# Mutating a minibinder against ribosomal silencing factor RsfS

The target is ribosomal silencing factor RsfS from the Bacteroidota/Chlorobiota group.

Target sequence: MTNINQPAKQQFEHAFSGDSPDSKQIVELVTEALASKKGKDITVLDVSELTTLTDYFVVCHGTSDVQIKALADAVEEDLREKSGERVWKKEGLQGRAWVILDFVNIVVHIMSKEKREYYGIERMWNDAKVTHIAEEETE

Starting binder sequence: RPPAIFEFALQLARQVGGEAFEIVKRRVEEYEPYLDDDEFDELEDELAERVLDLVGELIRAARQ

The two are predicted to dock like this:
Amino acid sequence: MTNINQPAKQQFEHAFSGDSPDSKQIVELVTEALASKKGKDITVLDVSELTTLTDYFVVCHGTSDVQIKALADAVEEDLREKSGERVWKKEGLQGRAWVILDFVNIVVHIMSKEKREYYGIERMWNDAKVTHIAEEETE
Amino acid sequence: RPPAIFEFALQLARQVGGEAFEIVKRRVEEYEPYLDDDEFDELEDELAERVLDLVGELIRAARQ
């Protein structure tokens, strides 16, 4: 797995006169937040070579409307507290079967299992680099 | 930046093929003027459901 965008990252440093979290570091915080609220099948799609809309999608599902809200709240709170990243736009369907947290370079989809399976977001990005996050088992 | 749910719907419609992208695009364009103000978050969710319902019907028709 070869990363050839190293020079652009180094030049990026000058524009921010201070430390900026890498998108991969932010994705890790997102997945940790989702895992902390028992998000199911947490999956990262690297679409940075496929589209200009964002660099990463992070997808998981919850088993209830309450859990979907808890997952979304955890991501928003944890990123703000741990990285200073603030959500650009939160899109939540009133039934809370599908919440989207748009951080511009990272878009988080938290859905019911039904909507996730029906719309097939992972199949839509079949060419993405996929990382599946291991689920925590109840000890 | 356009709502992520509408961009998702457009991308999904593109994969359906045929006229699906243009059908969904027209529907999204009808809704976008009403989505400029965050005070309409409940309206945005309702319109997104309608766009996703449209995409779902197109998916089902294409997979028969």
């Amino acid at each position: 797995m070869t990363n050839i965008n190293q020079p652009a990252k180094q030049q990026f440093e000058h524009a921010f006169s201070g430390d900026s979290p890498d998108s991969k570091q932010i994705v890790e915080l997102v997945t940790e937040a989702l895992a902390s609220k028992k998000g199911k099948d947490i999956t990262v799609l690297d679409v940075s070579e496929l589209t200009t809309l964002t660099d990463y999608f992070v997808v998981c599902h919850g088993t209830s409307d309450v859990q979907i809200k808890a997952l979304a709240d955890a991501v928003e709170e944890d990123l703000r507290e741990k990285s200073g990243e603030r959500v650009w736009k939160k899109e939540g369907l009133q039934g809370r079967a599908w919440v989207i947290l748009d951080f511009v370079n990272i878009v988080v989809h938290i859905m019911s299992k039904e909507k996730r399976e029906y719309y097939g977001i992972e199949r839509m990005w079949n060419d993405a680099k996929v990382t599946h996050i291991a689920e925590e088992e109840t000890e | 930046r356009p709502p992520a749910i509408f961009e998702f719907a457009l991308q999904l419609a593109r994969q359906v093929g045929g006229e699906a992208f243009e059908i969904v695009k027209r529907r999204v364009e009808e809704y976008e003027p009403y989505l400029d103000d965050d005070e309409f978050d409940e309206l945005e969710d309702e319109l997104a459901e309608r766009v996703l319902d449209l995409v779902g019907e197109l998916i089902r028709a294409a997979r028969q």

All structures and binding outcomes here are computed predictions, and none has been measured.

## F8T+R60D

Problem: What's the verdict on F8T+R60D?

Solution: Favourable: predicted binding improves, and this mutant replaces the starting design as the incumbent, the best so far. In the binder's first helix, Phe8 lies against the target's Trp98, Tyr119, Ile121 and Met124, whereas Thr8 touches only Trp98. In the third helix, Asp60 hydrogen-bonds to target Tyr118 just as arginine does. New contacts form with target Lys89, Glu91 and Gln94, so the smaller threonine may let the binder settle better, though neither mutation is tested alone.

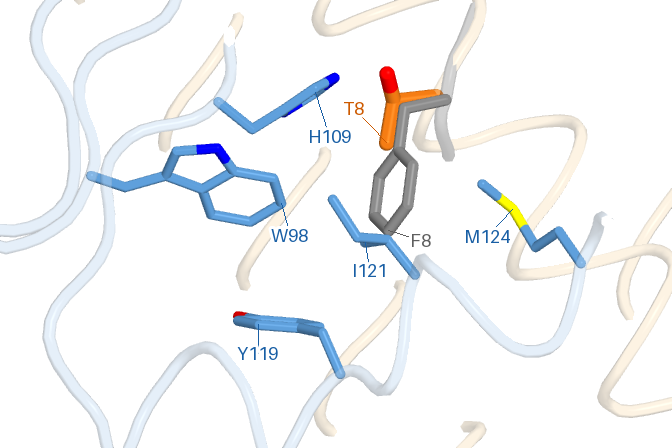
F8T near target Trp98, Tyr119, Ile121 and Met124, with the old side chain gray, the new one orange and target residues blue. The close-ups each come from a single predicted structure, whose polar contacts are dashed; the text goes by what most predictions agree on, which may be fewer bonds.

## E7M+L52M+I59E

Problem: What does E7M+L52M+I59E do to predicted affinity?

Solution: It reduces it sharply, and the incumbent stays. In the incumbent, Glu7 touches target Leu53, Leu52 rests on Gln94, Trp98 and Tyr119, and Ile59 meets Tyr118 and Tyr119. The mutant cannot be placed reliably, so its contacts are unknown. Putting a charge against two aromatic rings at position 59 is one plausible cost.

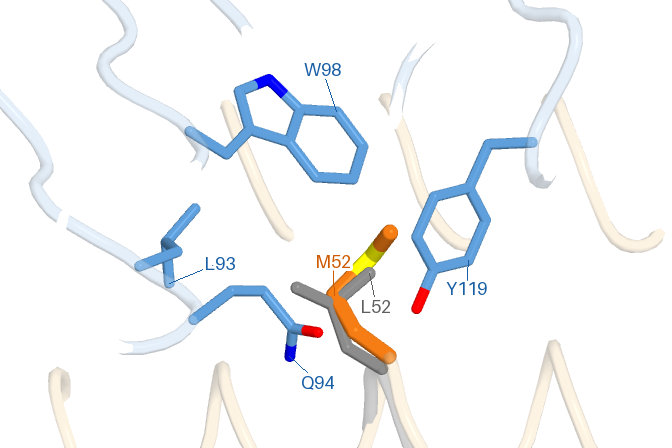
L52M laid onto the earlier design's pose, near target Leu93, Gln94, Trp98 and Tyr119.

## P3H+Q11W+Q15M

Problem: How does P3H+Q11W+Q15M change modelled affinity?

Solution: It is predicted to lower it, so the mutations are dropped. Binder position 3 trades packing against target Lys89 for a hydrogen bond to Glu91, while binder Ala4 loses its backbone bond to that same glutamate. Trp11 and Met15 both keep contact with target Met124, and Trp11 also reaches Trp125. The extra packing may not repay the disturbance near the binder's N-terminus.

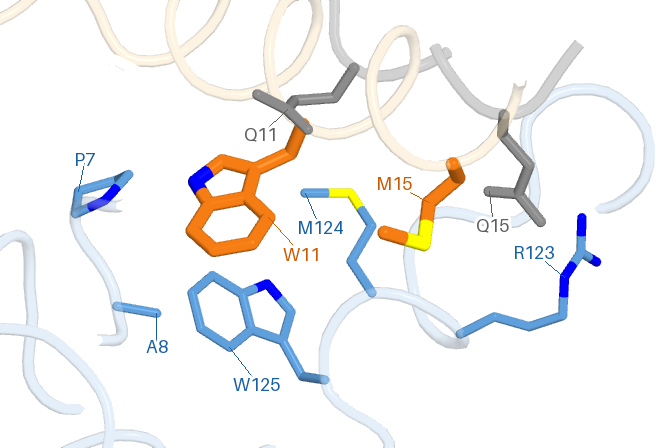
Q11W and Q15M beside target Arg123, Met124 and Trp125.

## R1H+E44M+I59F

Problem: How does R1H+E44M+I59F stack up against the incumbent?

Solution: Far behind it in predicted binding, and it is discarded. The incumbent has salt bridges from Arg1 to target Asp102 and from Glu44 to target Lys89, which mostly neutral histidine and nonpolar methionine are unlikely to replace. Phe59 also adds bulk where isoleucine meets target Tyr118 and Tyr119. With no trustworthy pose for the mutant, these remain inferences.

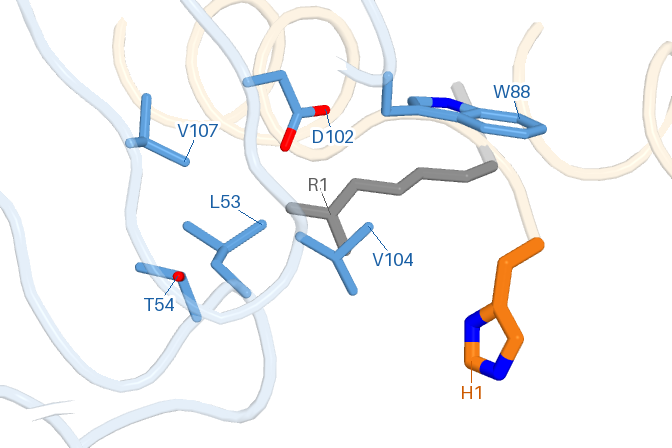
R1H with target Leu53, Trp88, Asp102 and Val104.

## R50E+I59M

Problem: Would R50E+I59M be expected to mature affinity?

Solution: Yes, predicted affinity rises, and both mutations carry forward. Binder position 50 has no lasting target contact before or after. Met59 keeps target Tyr119 but gives up Tyr118, while binder Leu52 gains a backbone hydrogen bond to Tyr119 and Arg1 regains packing against target Asp102. Flexible, unbranched methionine may help the third helix seat itself, although the charge reversal could contribute too.

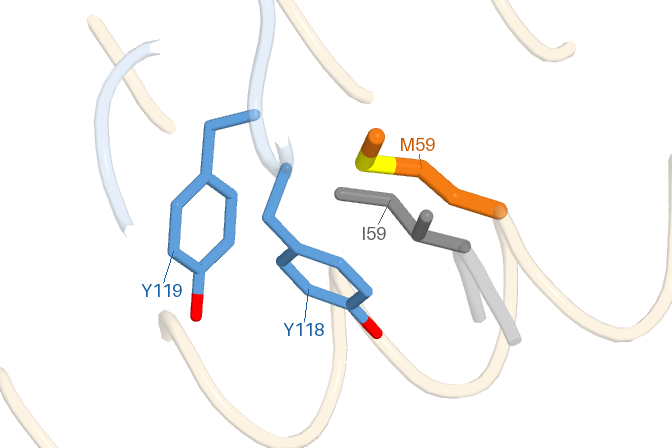
I59M beside target Tyr118 and Tyr119.

## R1D+D36E

Problem: Is the R1D+D36E mutant expected to gain or lose affinity?

Solution: It is predicted to lose a great deal, so the incumbent stands. Binder Arg1 hydrogen-bonds to the backbone of target Leu53 and Val104, leans on Trp88 and pairs with Asp102. Aspartate is much shorter and would face a like charge there. Since binder Asp36 has no regular partner on the target, R1D is the likelier culprit, but no dependable pose emerges to confirm it.

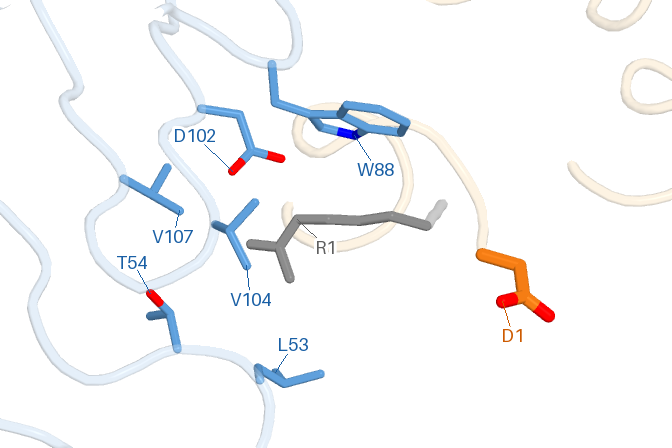
R1D with target Leu53, Trp88, Asp102 and Val104.

## L12M+L52I

Problem: What's the verdict on L12M+L52I?

Solution: Unfavourable, with much weaker predicted binding, and neither is kept. Binder Met12 retains target Tyr119 and Met124 but loses Ile121. Ile52 still meets target Trp98 and Tyr119, but its backbone hydrogen bond to Tyr119 is gone, and binder Arg1 and Pro3 each shed a contact. Both replacements are hydrophobic, which suggests that shape matters at one or both sites.

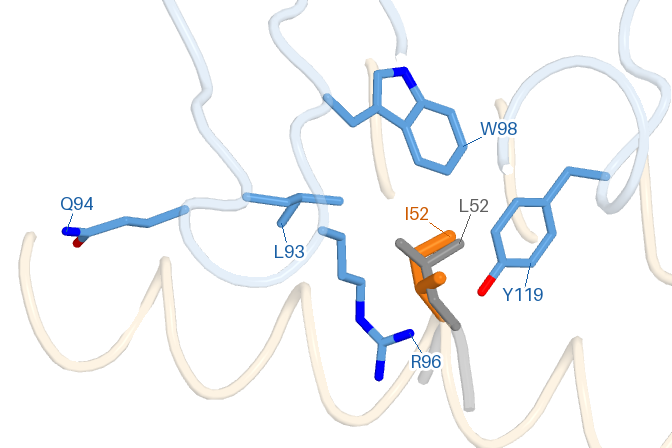
L52I near target Leu93, Gln94, Trp98 and Tyr119.

## E7D+Q15E+D36S

Problem: What does E7D+Q15E+D36S do to computed affinity?

Solution: It reduces it, leaving the incumbent in place. Binder Asp7 and Glu15 preserve the contacts with target Leu53 and Met124, respectively, and Ser36 adds a backbone hydrogen bond to target Lys89. The cost may lie elsewhere: binder Leu52 loses its bond to target Tyr119, and Arg1 and Asp60 stop packing against target Asp102 and Tyr118.

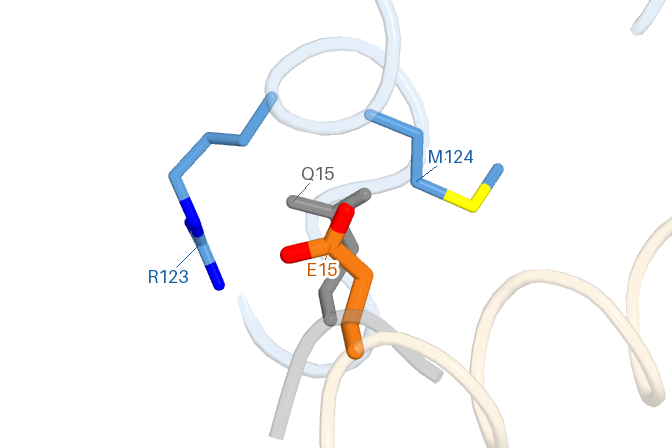
Q15E beside target Arg123 and Met124.

## L12F+Q15V+G56N

Problem: How does L12F+Q15V+G56N change modelled affinity?

Solution: It is predicted to lower it severely, and the mutant is set aside. In the incumbent, Leu12 fits among target Tyr119, Ile121 and Met124, Gln15 touches Met124, and the Gly56 backbone bonds to target Tyr118. Larger side chains at 12 and 56 could crowd this close approach, though the mutant's placement is too uncertain to tell.

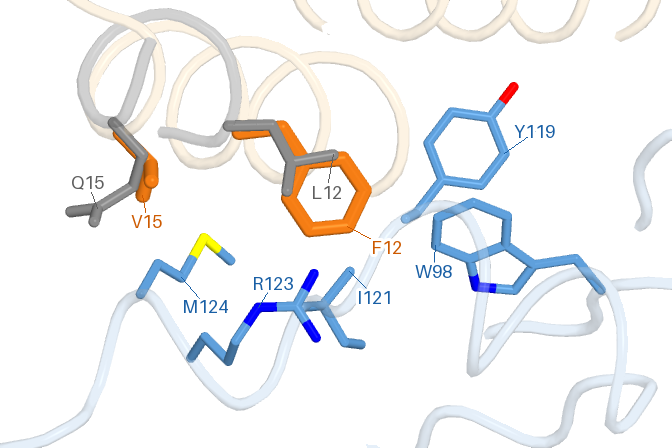
L12F and Q15V laid onto the earlier design's pose, near target Tyr119, Ile121 and Met124.

## R1W+L12I+E44W

Problem: How does R1W+L12I+E44W compare with the incumbent?

Solution: It falls behind in predicted binding and is not adopted. Binder Trp1 merely grazes target Trp88, forfeiting arginine's hydrogen bonds and salt bridge. Ile12 loses target Ile121, and Trp44 exchanges the salt bridge to target Lys89 for packing against Glu91. Other contacts come and go, but the large rings seem poor substitutes for paired charges.

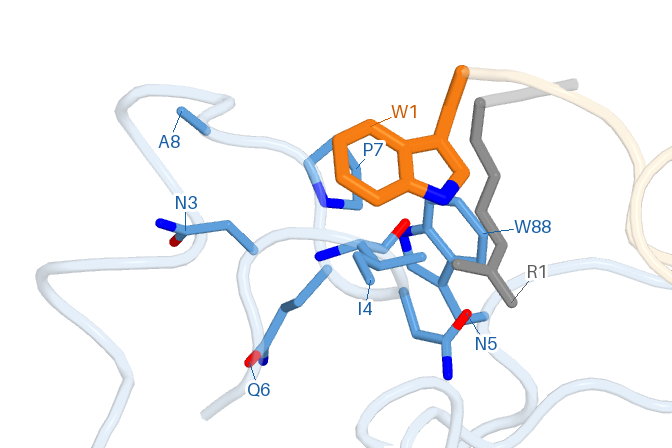
R1W with target Trp88 and the stretch from Asn3 to Ala8.

## I5W+E30R+D53E

Problem: Would I5W+E30R+D53E be predicted to mature affinity?

Solution: No, it erodes computed affinity, and the incumbent remains. Binder Ile5 nestles among target Glu91, Leu93, Trp98 and Ile100. Trp5 touches only Glu91, and the backbone bonds from binder positions 4 and 5 to that residue vanish as Ala4 turns to target Asp102 and Val107. Tryptophan may be too large here. Binder positions 30 and 53 make little or no contact either way.

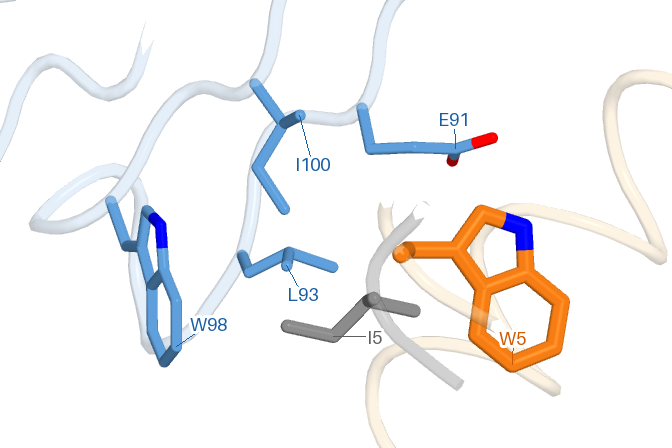
I5W with target Glu91, Leu93, Trp98 and Ile100.

## I5F+Q11M

Problem: Is the I5F+Q11M mutant expected to gain or lose affinity?

Solution: It is predicted to gain, and it becomes the incumbent. Binder Phe5 keeps the backbone bond to target Glu91 and the packing with Trp98 and Ile100, swapping Leu93 for Gly92. Where Gln11 touches only target Met124, Met11 also reaches Leu53 and Trp125. Binder Asp45 gains a hydrogen bond to the Gly92 backbone, while a few other contacts lapse. Fuller hydrophobic coverage probably helps, but the credit cannot be divided.

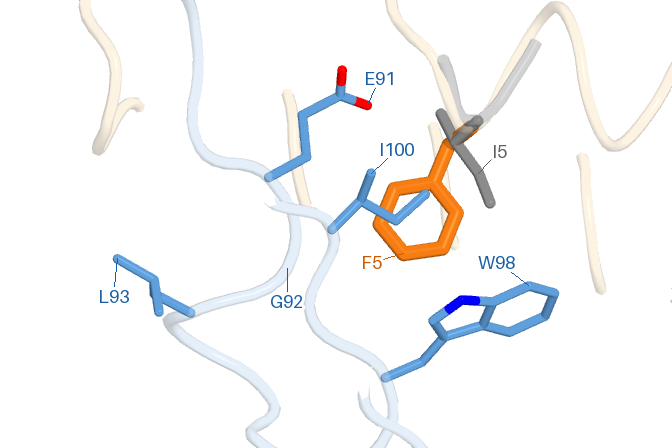
I5F with target Glu91, Gly92, Leu93, Trp98 and Ile100.

## A4M+F40S+E57R

Problem: What's the verdict on A4M+F40S+E57R?

Solution: Favourable: modelled binding improves, and all three carry forward. Binder Met4 keeps alanine's backbone bond to target Glu91 and its contact with Ile100, and extends to Leu53 and Val107. Ser40 gives up phenylalanine's contact with target Lys90, and position 57 still only brushes Tyr118. Filling the nonpolar patch beside position 4 is the most apparent explanation, though it is not isolated.

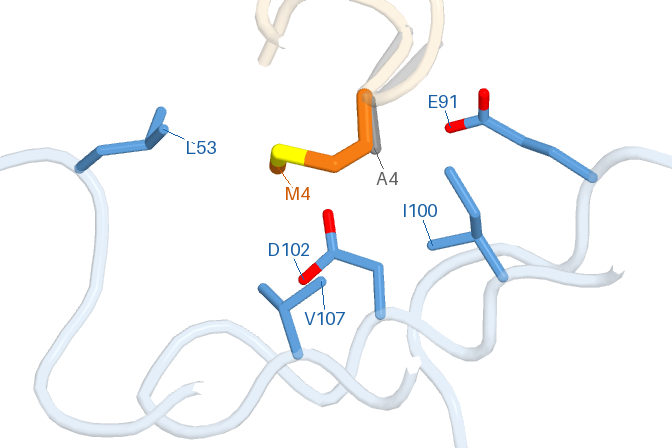
A4M with target Leu53, Glu91, Ile100 and Val107.

## Q15A+E44A+A61R

Problem: What does Q15A+E44A+A61R do to predicted affinity?

Solution: It reduces it greatly, so the incumbent holds. The alanines remove the binder side chains that rest on target Met124 and pair with target Lys89, while binder Ala61 has no steady contact to lose. The mutant finds no convincing pose, and either truncation could be responsible.

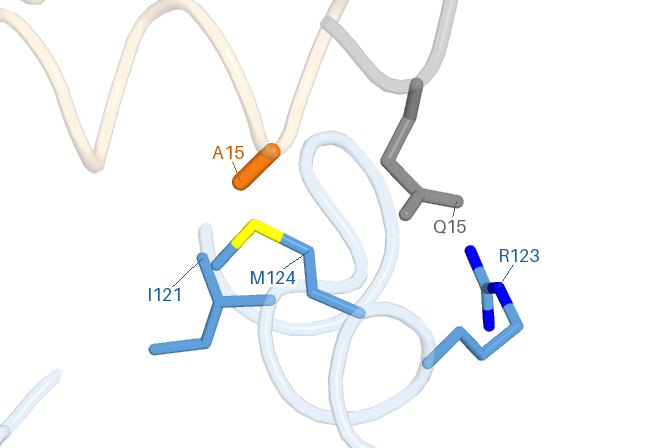
Q15A laid onto the earlier design's pose, near target Ile121, Arg123 and Met124.

## P33A+L58H

Problem: How does P33A+L58H change modelled affinity?

Solution: It is predicted to leave it about the same, and the incumbent is retained. Neither binder position, in the second and third helices respectively, engages the target consistently before or after. Binder Arg63 gains a hydrogen bond to the backbone of target Tyr118, while Glu44 nears the like charge of target Glu91, and these effects may offset each other.

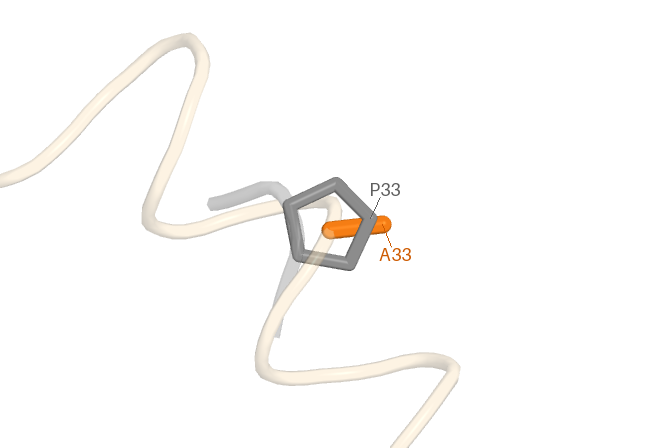
P33A, with no target residue close enough to be drawn.

## D37E+L58H

Problem: How does D37E+L58H stack up against the incumbent?

Solution: Roughly level in predicted binding, so nothing carries forward. Binder loop position 37 and helix position 58 lack stable target contacts in both designs. Binder Gln15 and Arg63 add hydrogen bonds to the backbone of target Arg123 and Tyr118, respectively, without evident benefit.

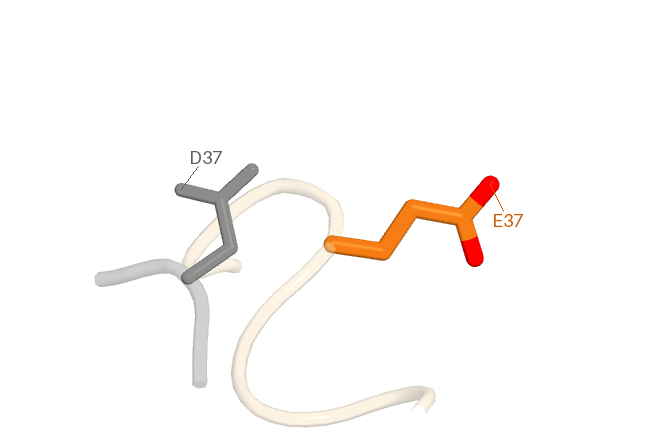
D37E with the old binder laid onto the new pose and no target residue near enough to be drawn.

## T8Y+D53F

Problem: Would T8Y+D53F be expected to mature affinity?

Solution: No, it erodes predicted affinity badly, and the incumbent stays. Binder Thr8 touches only target Trp98, whereas Tyr8 also reaches Phe57, His109, Ile121 and Met124. Yet binder Arg1 loses its salt bridge to target Asp102 and its bond to the Leu53 backbone. Binder position 53 just skims target Tyr119 either way. A ring at position 8 may shift the binder at the expense of more valuable contacts, consistent with the result of F8T+R60D.

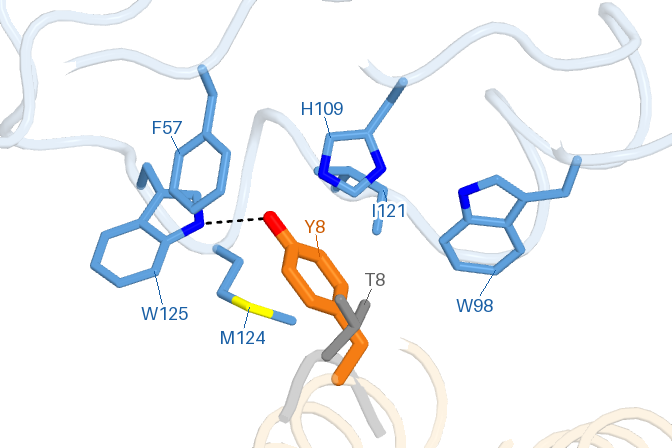
T8Y with target Phe57, Trp98, His109, Ile121 and Met124.

## The final design and what RsfS wants from a binder

The best design overall carries A4M+I5F+F8T+Q11M+F40S+R50E+E57R+I59M+R60D. It is predicted to bind far better than the start, with a confidently modelled interface.

Final sequence: RPPMFFETALMLARQVGGEAFEIVKRRVEEYEPYLDDDESDELEDELAEEVLDLVGRLMDAARQ

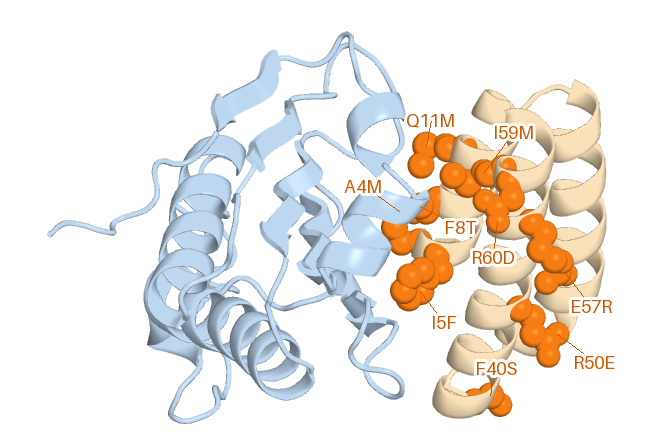
The whole final complex, with the target pale blue, the binder pale orange and side chains that differ from the start as orange spheres.

The predictions favor a fitted hydrophobic face on the binder's first and third helices. On the first, Met4 and Phe5 cover the area around target Ile100 and bond to Glu91 through their backbones, small Thr8 sits on Trp98, and Met11, Leu12 and Gln15 gather around target Met124. On the third, Leu52 and Met59 lie against target Tyr119, while Gly56 and Asp60 hydrogen-bond to Tyr118. The favored charges are binder Arg1 opposite target Asp102 and binder Glu44 opposite target Lys89, with binder Asp45 bonding to the backbone of target Gly92 and Gln94.

The predictions argue against breaking either salt bridge, placing an aromatic ring at binder position 8 or tryptophan at 5, and replacing Leu12, Gln15, Leu52 or Gly56. Because every mutant combines mutations, these preferences are inferences, but they point to adding nonpolar contact only where the existing polar anchors survive.